The target is GSK3-beta interaction protein from Xenopus tropicalis.

Target sequence: MEVDYNPMDLPVNTVYEDESEFRDLEGTDVKDMCLEAEAIVNDVLFAVGNMFVSKTLPCAVDVAYINVEIKEGTRYCLELTDAGLRVAGYAFDHLAEGLCSQYHETVYSLLDSLSPAYREAFGNALLQRLEALKRDGQS

Starting minibinder: SREAEERRDREMIYVTNQQLEYVRLQIGRVRRGEASRREIERIRRALELGEDVARLIRNARERARIQREIARLIREFREAQ

Modelled complex:
Amino acid sequence: MEVDYNPMDLPVNTVYEDESEFRDLEGTDVKDMCLEAEAIVNDVLFAVGNMFVSKTLPCAVDVAYINVEIKEGTRYCLELTDAGLRVAGYAFDHLAEGLCSQYHETVYSLLDSLSPAYREAFGNALLQRLEALKRDGQS
Amino acid sequence: SREAEERRDREMIYVTNQQLEYVRLQIGRVRRGEASRREIERIRRALELGEDVARLIRNARERARIQREIARLIREFREAQ
Repeated sequence: MEVDYNPMDLPVNTVYEDESEFRDLEGTDVKDMCLEAEAIVNDVLFAVGNMFVSKTLPCAVDVAYINVEIKEGTRYCLELTDAGLRVAGYAFDHLAEGLCSQYHETVYSLLDSLSPAYREAFGNALLQRLEALKRDGQS
Repeated sequence: SREAEERRDREMIYVTNQQLEYVRLQIGRVRRGEASRREIERIRRALELGEDVARLIRNARERARIQREIARLIREFREAQ
């Protein structure tokens, strides 16, 4: 999710007169990978066995690491950068030396590739949410 | 209330965008012959429900965009089978 414009977050109304400051603010809107990692976990936690941002590997604006245990029981350490997500290791908080792995643009793509149980859980949850939205909107 | 209606609209947009991403990934699997009959039926149901929910979206720009994407995915799904 991109950072929403919020008037309460701006310092003082019209402090700057140059519209180029919005480019600078958009630059400061650049994804903080540590914050993005937490949002990613929240989006998919229900469809995996366990998932959390690493507390021992770097968590910064340019990189973060996410530990995940899929419902099948396999553990991964995922690397998140502006290039996307990739498998970086096969244990929590561990980076495998020399591992070449595919970057995925989204966590959905990566987990879809790793876990049939994730596909089942995510797909079924989507159907249930769509059914509820349809039902609530047809009053 | 107006706030409840706006919140529901934002949720409909969010969930249908997630449905579009999910369906795109699954159509890829159908093309590769990796999807089971159960998974293919789930795709069909997701597209049906997505169409129904998208018609309820009040934001005209998002509704039109989502409806176009769903229509495209329905065609791709048909061609992948």

Every structure and every verdict on binding here is a computed prediction, not a measurement.

The first variant, R38E, leaves predicted binding about the same. On helix 2 of the binder, Arg38 forms a salt bridge with the target's Glu120, and glutamate turns that attraction into a meeting of like charges. The binder's Arg42 also loses its bridge to Glu120, so these charge pairs seem to contribute little. The starting design remains the template, the best design so far and the basis for the next variant.

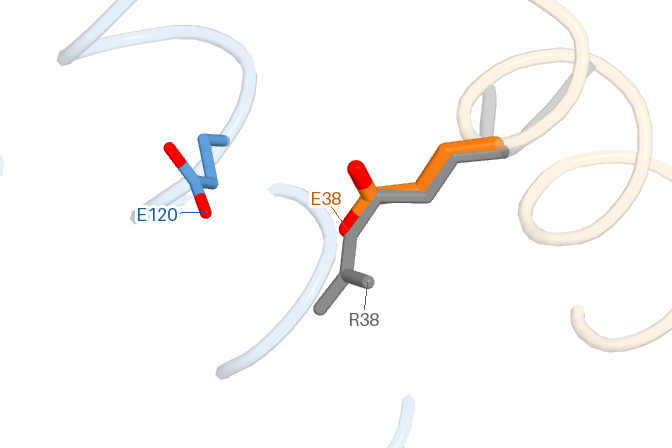
R38E beside the target's Glu120, with the old side chain in gray, the new one in orange and the target in blue. Throughout, dashed lines are the polar contacts of just the one model drawn; a bond that most other predictions lack is treated as absent in the text.

Combining R42T, L49N and V53W makes predicted binding far weaker. In the template, these helix 2 residues cover a target stretch that includes Leu127, Leu130 and Leu133. The polar Thr42 and Asn49 make no lasting contact, while bulky Trp53 lies against the target's Leu127 and Leu130 in a shifted pose. A poorer fit to the leucines is a likely cause, though the mutations cannot be judged separately.

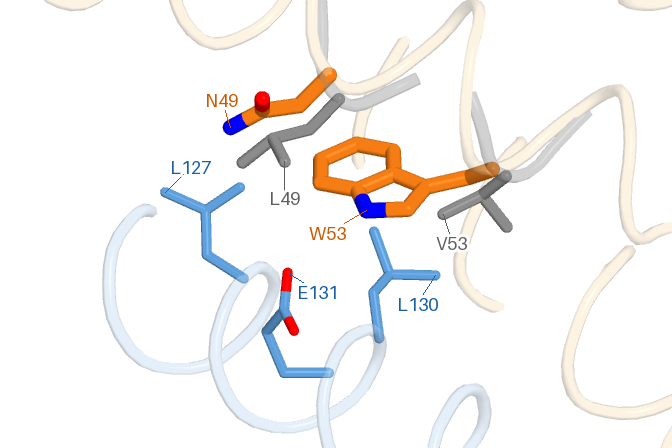
V53W and L49N near the target's Leu127, Leu130 and Glu131, with the old binder overlaid on the new pose.

With R8L, predicted binding is stronger. Arg8, early in binder helix 1, has no stable partner, whereas leucine rests against the target's Asp136. The binder's Gln18 and Leu56 also gain contacts, with the target's Phe122 and Gln138 respectively. A compact side chain may settle here more easily than a long, flexible one. This variant becomes the template.

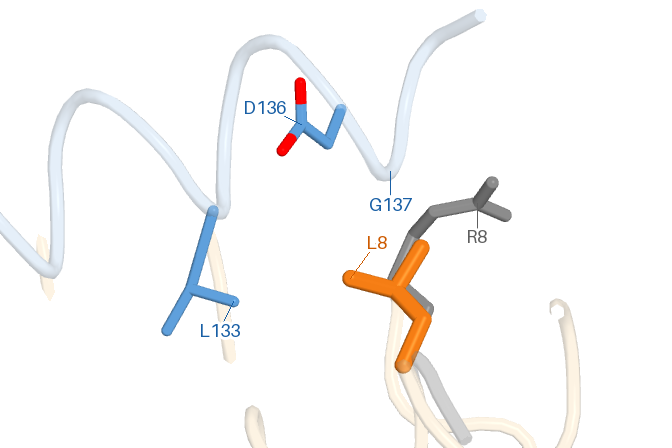
R8L with the target's Leu133, Asp136 and Gly137.

Next come E11M, Q19E and L49R, and predicted binding is far weaker. In the template, the binder's Glu11 touches the target's Leu133, while its Gln19 and Leu49 meet the target's Leu130 from different helices. The variant cannot be placed reliably, so its contacts are unknown. Putting charges against a hydrophobic patch is a plausible problem, because they would have to shed water.

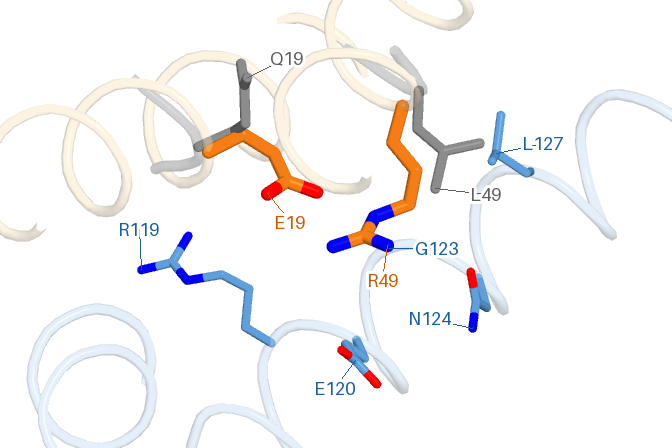
L49R and Q19E with the target's Arg119, Glu120, Gly123, Asn124 and Leu127, the old binder superimposed on the new pose.

Pairing L25I with R38E gives stronger predicted binding. On binder helix 1, Ile25 touches the same target residues as leucine did: Tyr108, Ser109 and Asp112. Binder position 38 again gives up its salt bridge. Since R38E alone made little difference earlier, isoleucine's branched shape may fit better, but the contacts do not show why. Both mutations enter the template.

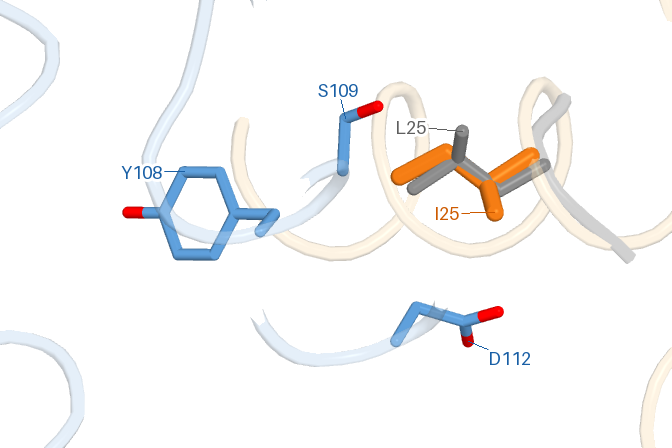
L25I against the target's Tyr108, Ser109 and Asp112.

Predicted binding hardly moves with R10K and M12Y. Unlike the arginine it replaces, the binder's Lys10 reaches the target, forming a salt bridge with Glu17 and a hydrogen bond with Ser20. Tyr12 takes over methionine's contact with the target's Leu133. Losses elsewhere, including the contact between binder Leu8 and target Asp136, may offset the gains, and the template stays as it is.

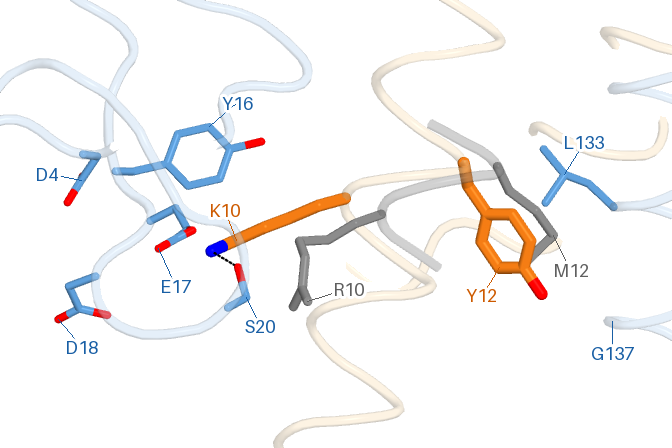
R10K and M12Y with target residues including Tyr16, Glu17, Ser20 and Leu133.

I43A on its own also leaves predicted binding about level. Neither isoleucine nor alanine at this helix 2 position holds a contact with the target, which may be why trimming the side chain matters so little. The variant is set aside.

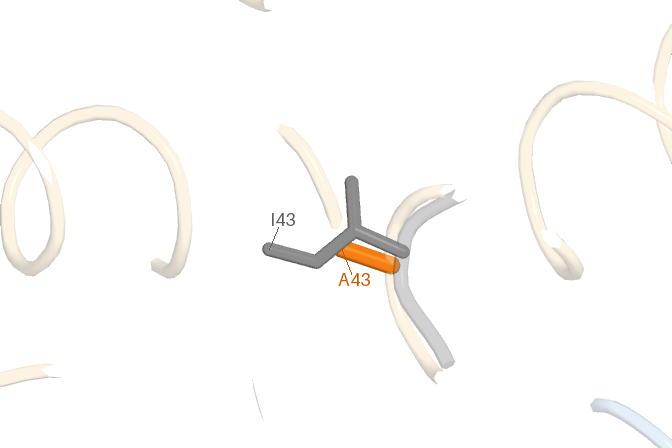
I43A, with no target residue near enough to draw.

Another single mutation, E11A, brings no real change in predicted binding. The binder's Glu11 lies against the target's Leu133, while alanine meets the target's Met8 instead. The glutamate looks dispensable, but the template is unchanged.

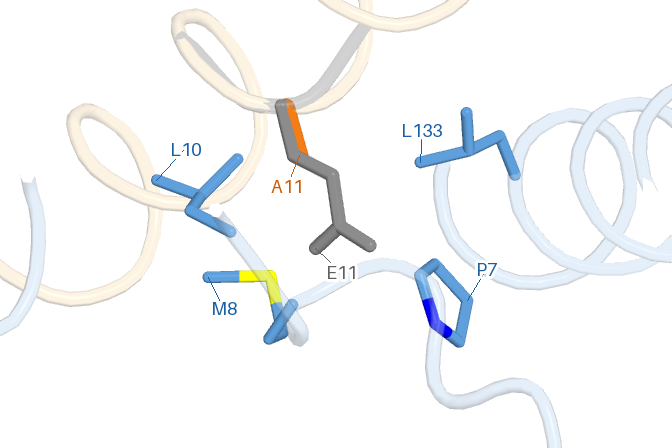
E11A among the target's Pro7, Met8, Leu10 and Leu133, with the old binder aligned to the new pose.

Y14V, T16V and Q18W together make predicted binding far weaker. On binder helix 1, Tyr14 hydrogen-bonds to the target's Asp43, and Gln18 to its Tyr108 and Arg129. Val14 and Trp18 lose these bonds and touch the target's N-terminal stretch around Asp9, while binder position 16 still only grazes the target's Leu130. The lost polar anchors probably matter, as may the contacts lost by the binder's Tyr22 and Ile25.

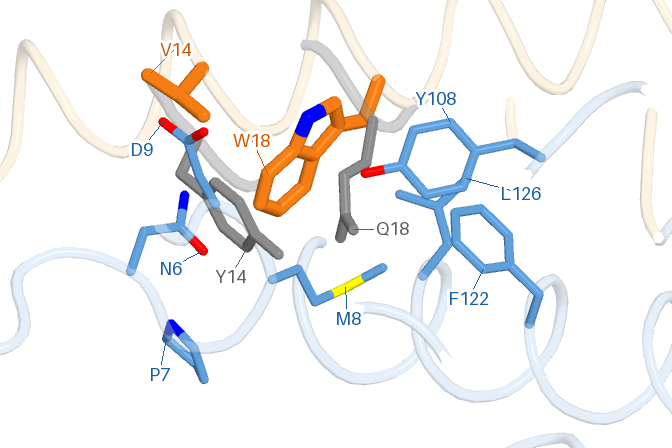
Q18W and Y14V with target residues including Asn6, Met8, Asp9, Tyr108 and Phe122.

When E11A is paired with E69A, predicted binding stays about the same, and the pair is not kept. This time the binder's Ala11 trades the target's Leu133 for its Tyr5 and Asn6. Such changeable partners suggest that the target's N-terminal stretch is loosely placed in the models. Binder position 69, on helix 3, has no settled contact before or after.

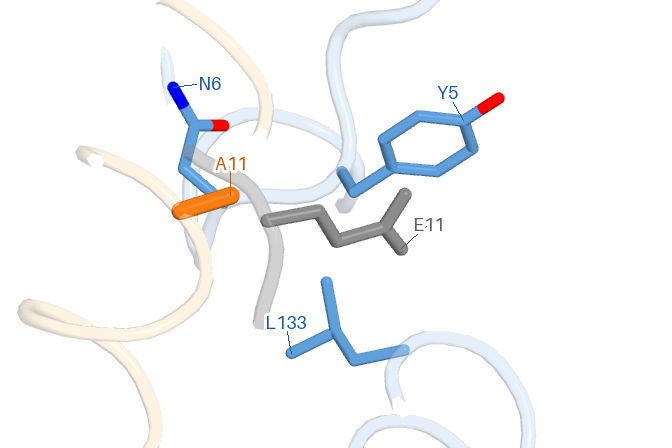
E11A with the target's Tyr5, Asn6 and Leu133.

The variant carrying N17Y, Q19H and D52W has weaker predicted binding. Tyr17 gives the binder new contacts with the target's Tyr5, Leu10 and Pro11, and His19 keeps glutamine's place on the target's Leu126 and Leu130. Trp52 still touches the target's Lys134 but cannot form aspartate's salt bridge. The binder's Arg45 and Leu49 also leave the target's Leu127, so the additions on helix 1 may not repay the losses on helix 2.

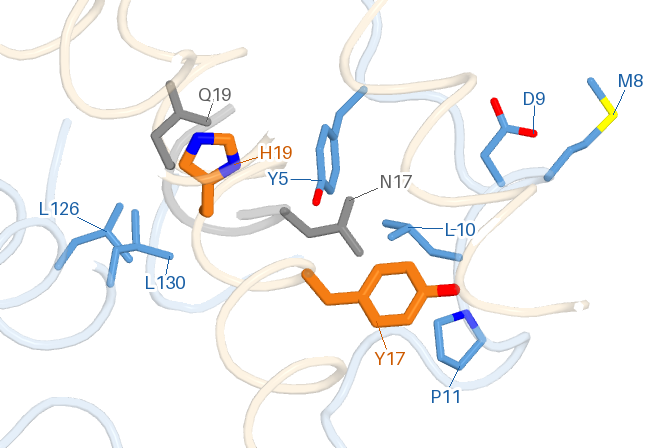
Q19H and N17Y with target residues including Tyr5, Leu10, Pro11, Leu126 and Leu130.

Predicted binding is far weaker with E3Y, R29D and R45W. Binder position 3 stays out of contact. Asp29 replaces arginine's repulsion from the target's Arg119 with a salt bridge, but now sits near the target's negative Asp112. Trp45 stays on the target's Leu127 and loses the bridge to its Glu131. Hydrogen bonds from the binder's Tyr14 and Gln18 go too, leaving several possible causes.

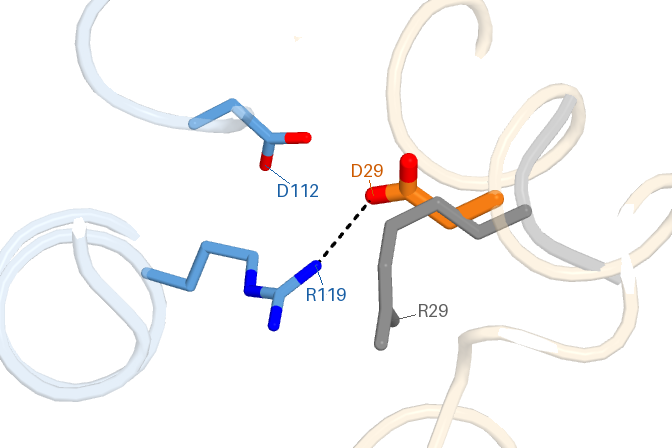
R29D with the target's Asp112 and Arg119.

E11A, M12Q and E69A leave predicted binding essentially unchanged, so the template stands. The binder's Gln12 lies against the target's Leu133 as methionine did and adds a hydrogen bond to its backbone. Ala11 only brushes that leucine, and Ala69 has no target partner. Binder position 12 appears tolerant, since methionine, tyrosine and glutamine all keep the contact.

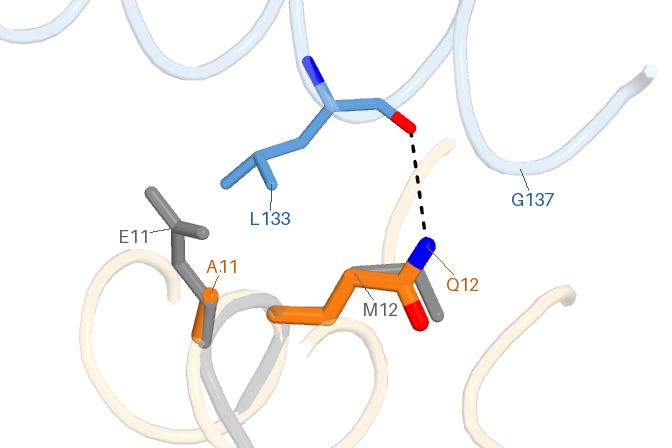
M12Q and E11A beside the target's Leu133 and Gly137.

With R42L and G50W, both on helix 2, predicted binding becomes far weaker. Leu42 retains arginine's contacts with the target's Gly123 and Leu127 but loses the hydrogen bond to its Asn124. Where Gly50 scarcely reached the target's Leu130, tryptophan presses against it. Such a large ring may crowd the interface, which would fit the contacts lost by the binder's Met12 and Tyr14, though this pair cannot isolate the cause.

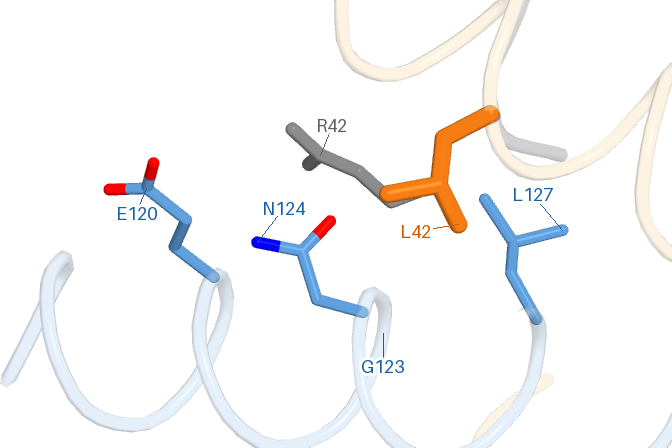
R42L among the target's Glu120, Gly123, Asn124 and Leu127.

Bringing together E11A, T16S and I43A makes predicted binding slightly stronger. All three shrink binder side chains: Ala11 just skims the target's Leu10 and Leu133, Ser16 drops threonine's faint contact with the target's Leu130, and Ala43 remains off the interface. Elsewhere, the binder's Tyr14, Gln18 and Glu21 settle against the target's Leu10, Tyr108 and Thr106, respectively. The small benefit may therefore be indirect. All three mutations join the template.

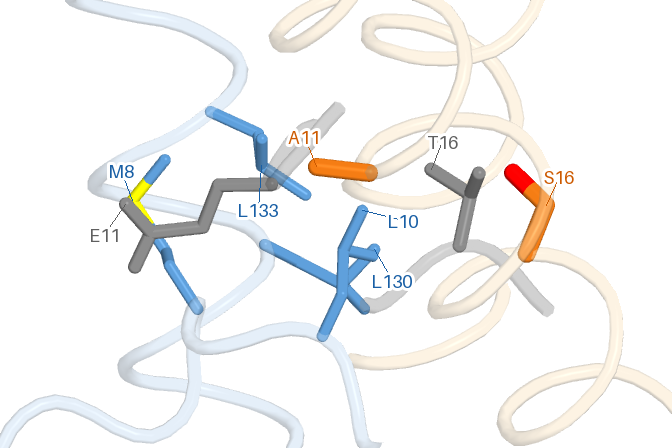
E11A and T16S with the target's Met8, Leu10, Leu130 and Leu133.

R29D plus L49W weakens predicted binding. The template's Arg29 forms a salt bridge with the target's Asp112, and aspartate puts a like charge there instead. The binder's Trp49 touches the same target residues as leucine, namely Leu127, Leu130 and Glu131, so its bulk brings no new partner. Both variants containing R29D fare worse, which casts suspicion on the charge reversal without isolating it.

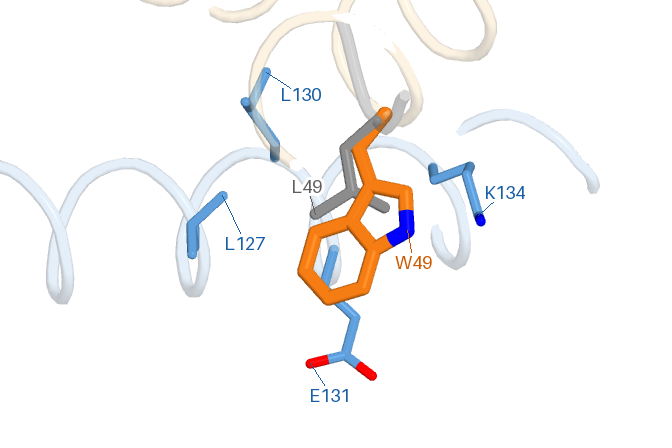
L49W near the target's Leu127, Leu130, Glu131 and Lys134.

After L56T, predicted binding is much as before. Leu56, on binder helix 2, spans the target's Lys134, Gly137 and Gln138, while the smaller threonine reaches only Gly137. These outlying contacts seem to add little, and the template keeps its leucine.

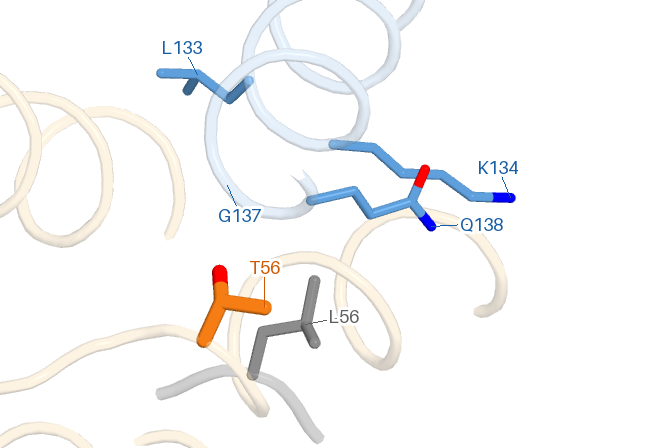
L56T with the target's Leu133, Lys134, Gly137 and Gln138.

E21H, E38K and R42L produce no clear change in predicted binding and are not carried forward. The binder's His21 stays against the target's Tyr108 but loses glutamate's hydrogen bond to its Thr106. Lys38 removes a like-charge pairing with the target's Glu120, and Leu42 still covers the target's Gly123 and Leu127 without bonding to Asn124. That R42L is tolerated here points to G50W as the likelier problem in the earlier pair.

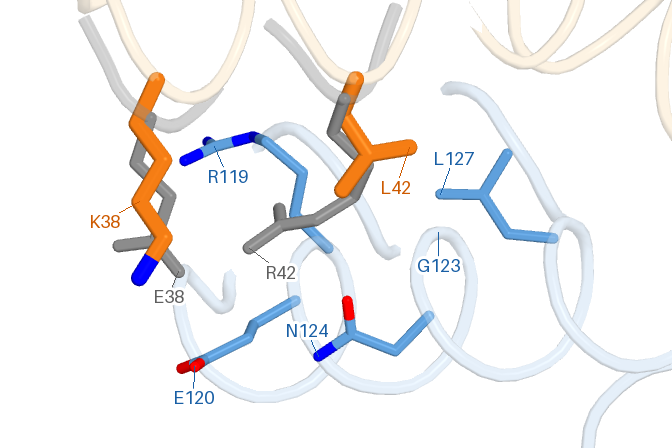
R42L and E38K with the target's Arg119, Glu120, Gly123, Asn124 and Leu127.

For V15I with R29W, predicted binding is weaker. The binder's Ile15 keeps valine's contacts with the target's Arg129, Leu130 and Leu133. Trp29 lies against the target's Ser113 and Arg119 and hydrogen-bonds to its Asp112, but arginine's salt bridge is gone. Either the lost charge or the extra bulk at binder position 15 could be responsible.

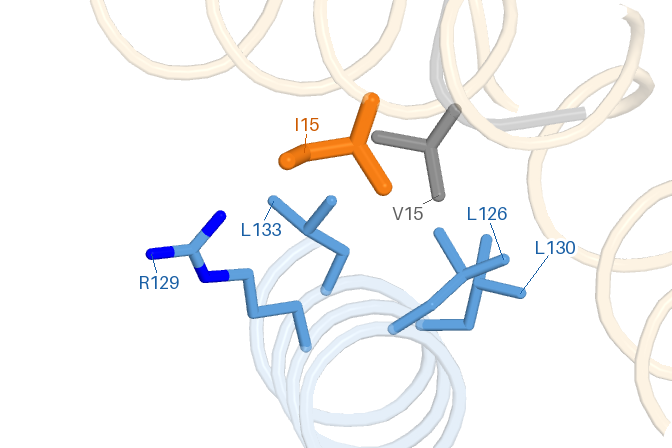
V15I among the target's Leu126, Arg129, Leu130 and Leu133.

The best design overall carries R8L, E11A, T16S, L25I, R38E and I43A. Its predicted binding is far stronger than that of the starting design, and its interface is modelled with confidence.

Final sequence: SREAEERLDRAMIYVSNQQLEYVRIQIGRVRRGEASREEIERARRALELGEDVARLIRNARERARIQREIARLIREFREAQ

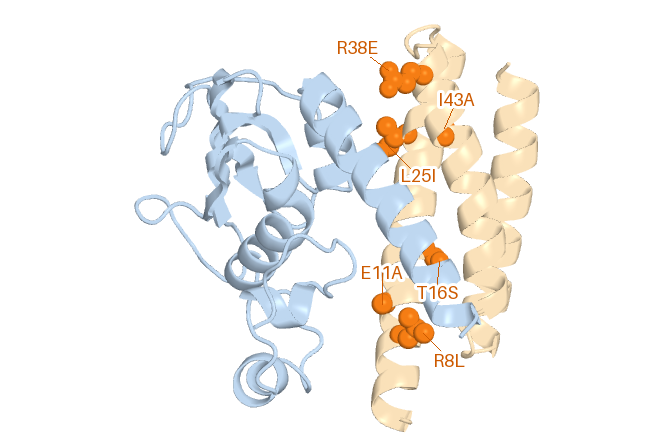
The final complex, with the target in pale blue, the binder in pale orange and side chains that differ from the start as orange spheres.

The predictions favor a binder whose first two helices cover the target's Leu126, Leu127, Leu130 and Leu133 with uncharged side chains of modest size: Val15, Gln19, Leu49 and Val53, with Gly50 apparently leaving room. Nearby, the binder's aromatic Tyr22 covers the target's Phe122. Leucine at binder position 8 is the only gain traced to a single mutation, while isoleucine at 25 is a likely contributor.

Around this core, the favored designs keep polar partners. The binder's Tyr14 hydrogen-bonds to the target's Asp43, and its Gln18 to the target's Tyr108 and Arg129. The binder's Arg29, Glu39, Arg45 and Asp52 pair with the target's Asp112, Arg119, Glu131 and Lys134, respectively. Binder positions 11, 12, 38, 43 and 56 are more forgiving.

The warnings all come from combined mutations, so they are tentative. The predictions disfavor polar or charged replacements for the binder's Leu49, tryptophan at 18, 50 or 53, and the loss of Arg29. Extra contacts with the target's N-terminal stretch bring no consistent reward, and do not appear to make up for disturbing the leucine patch or the bonds around it.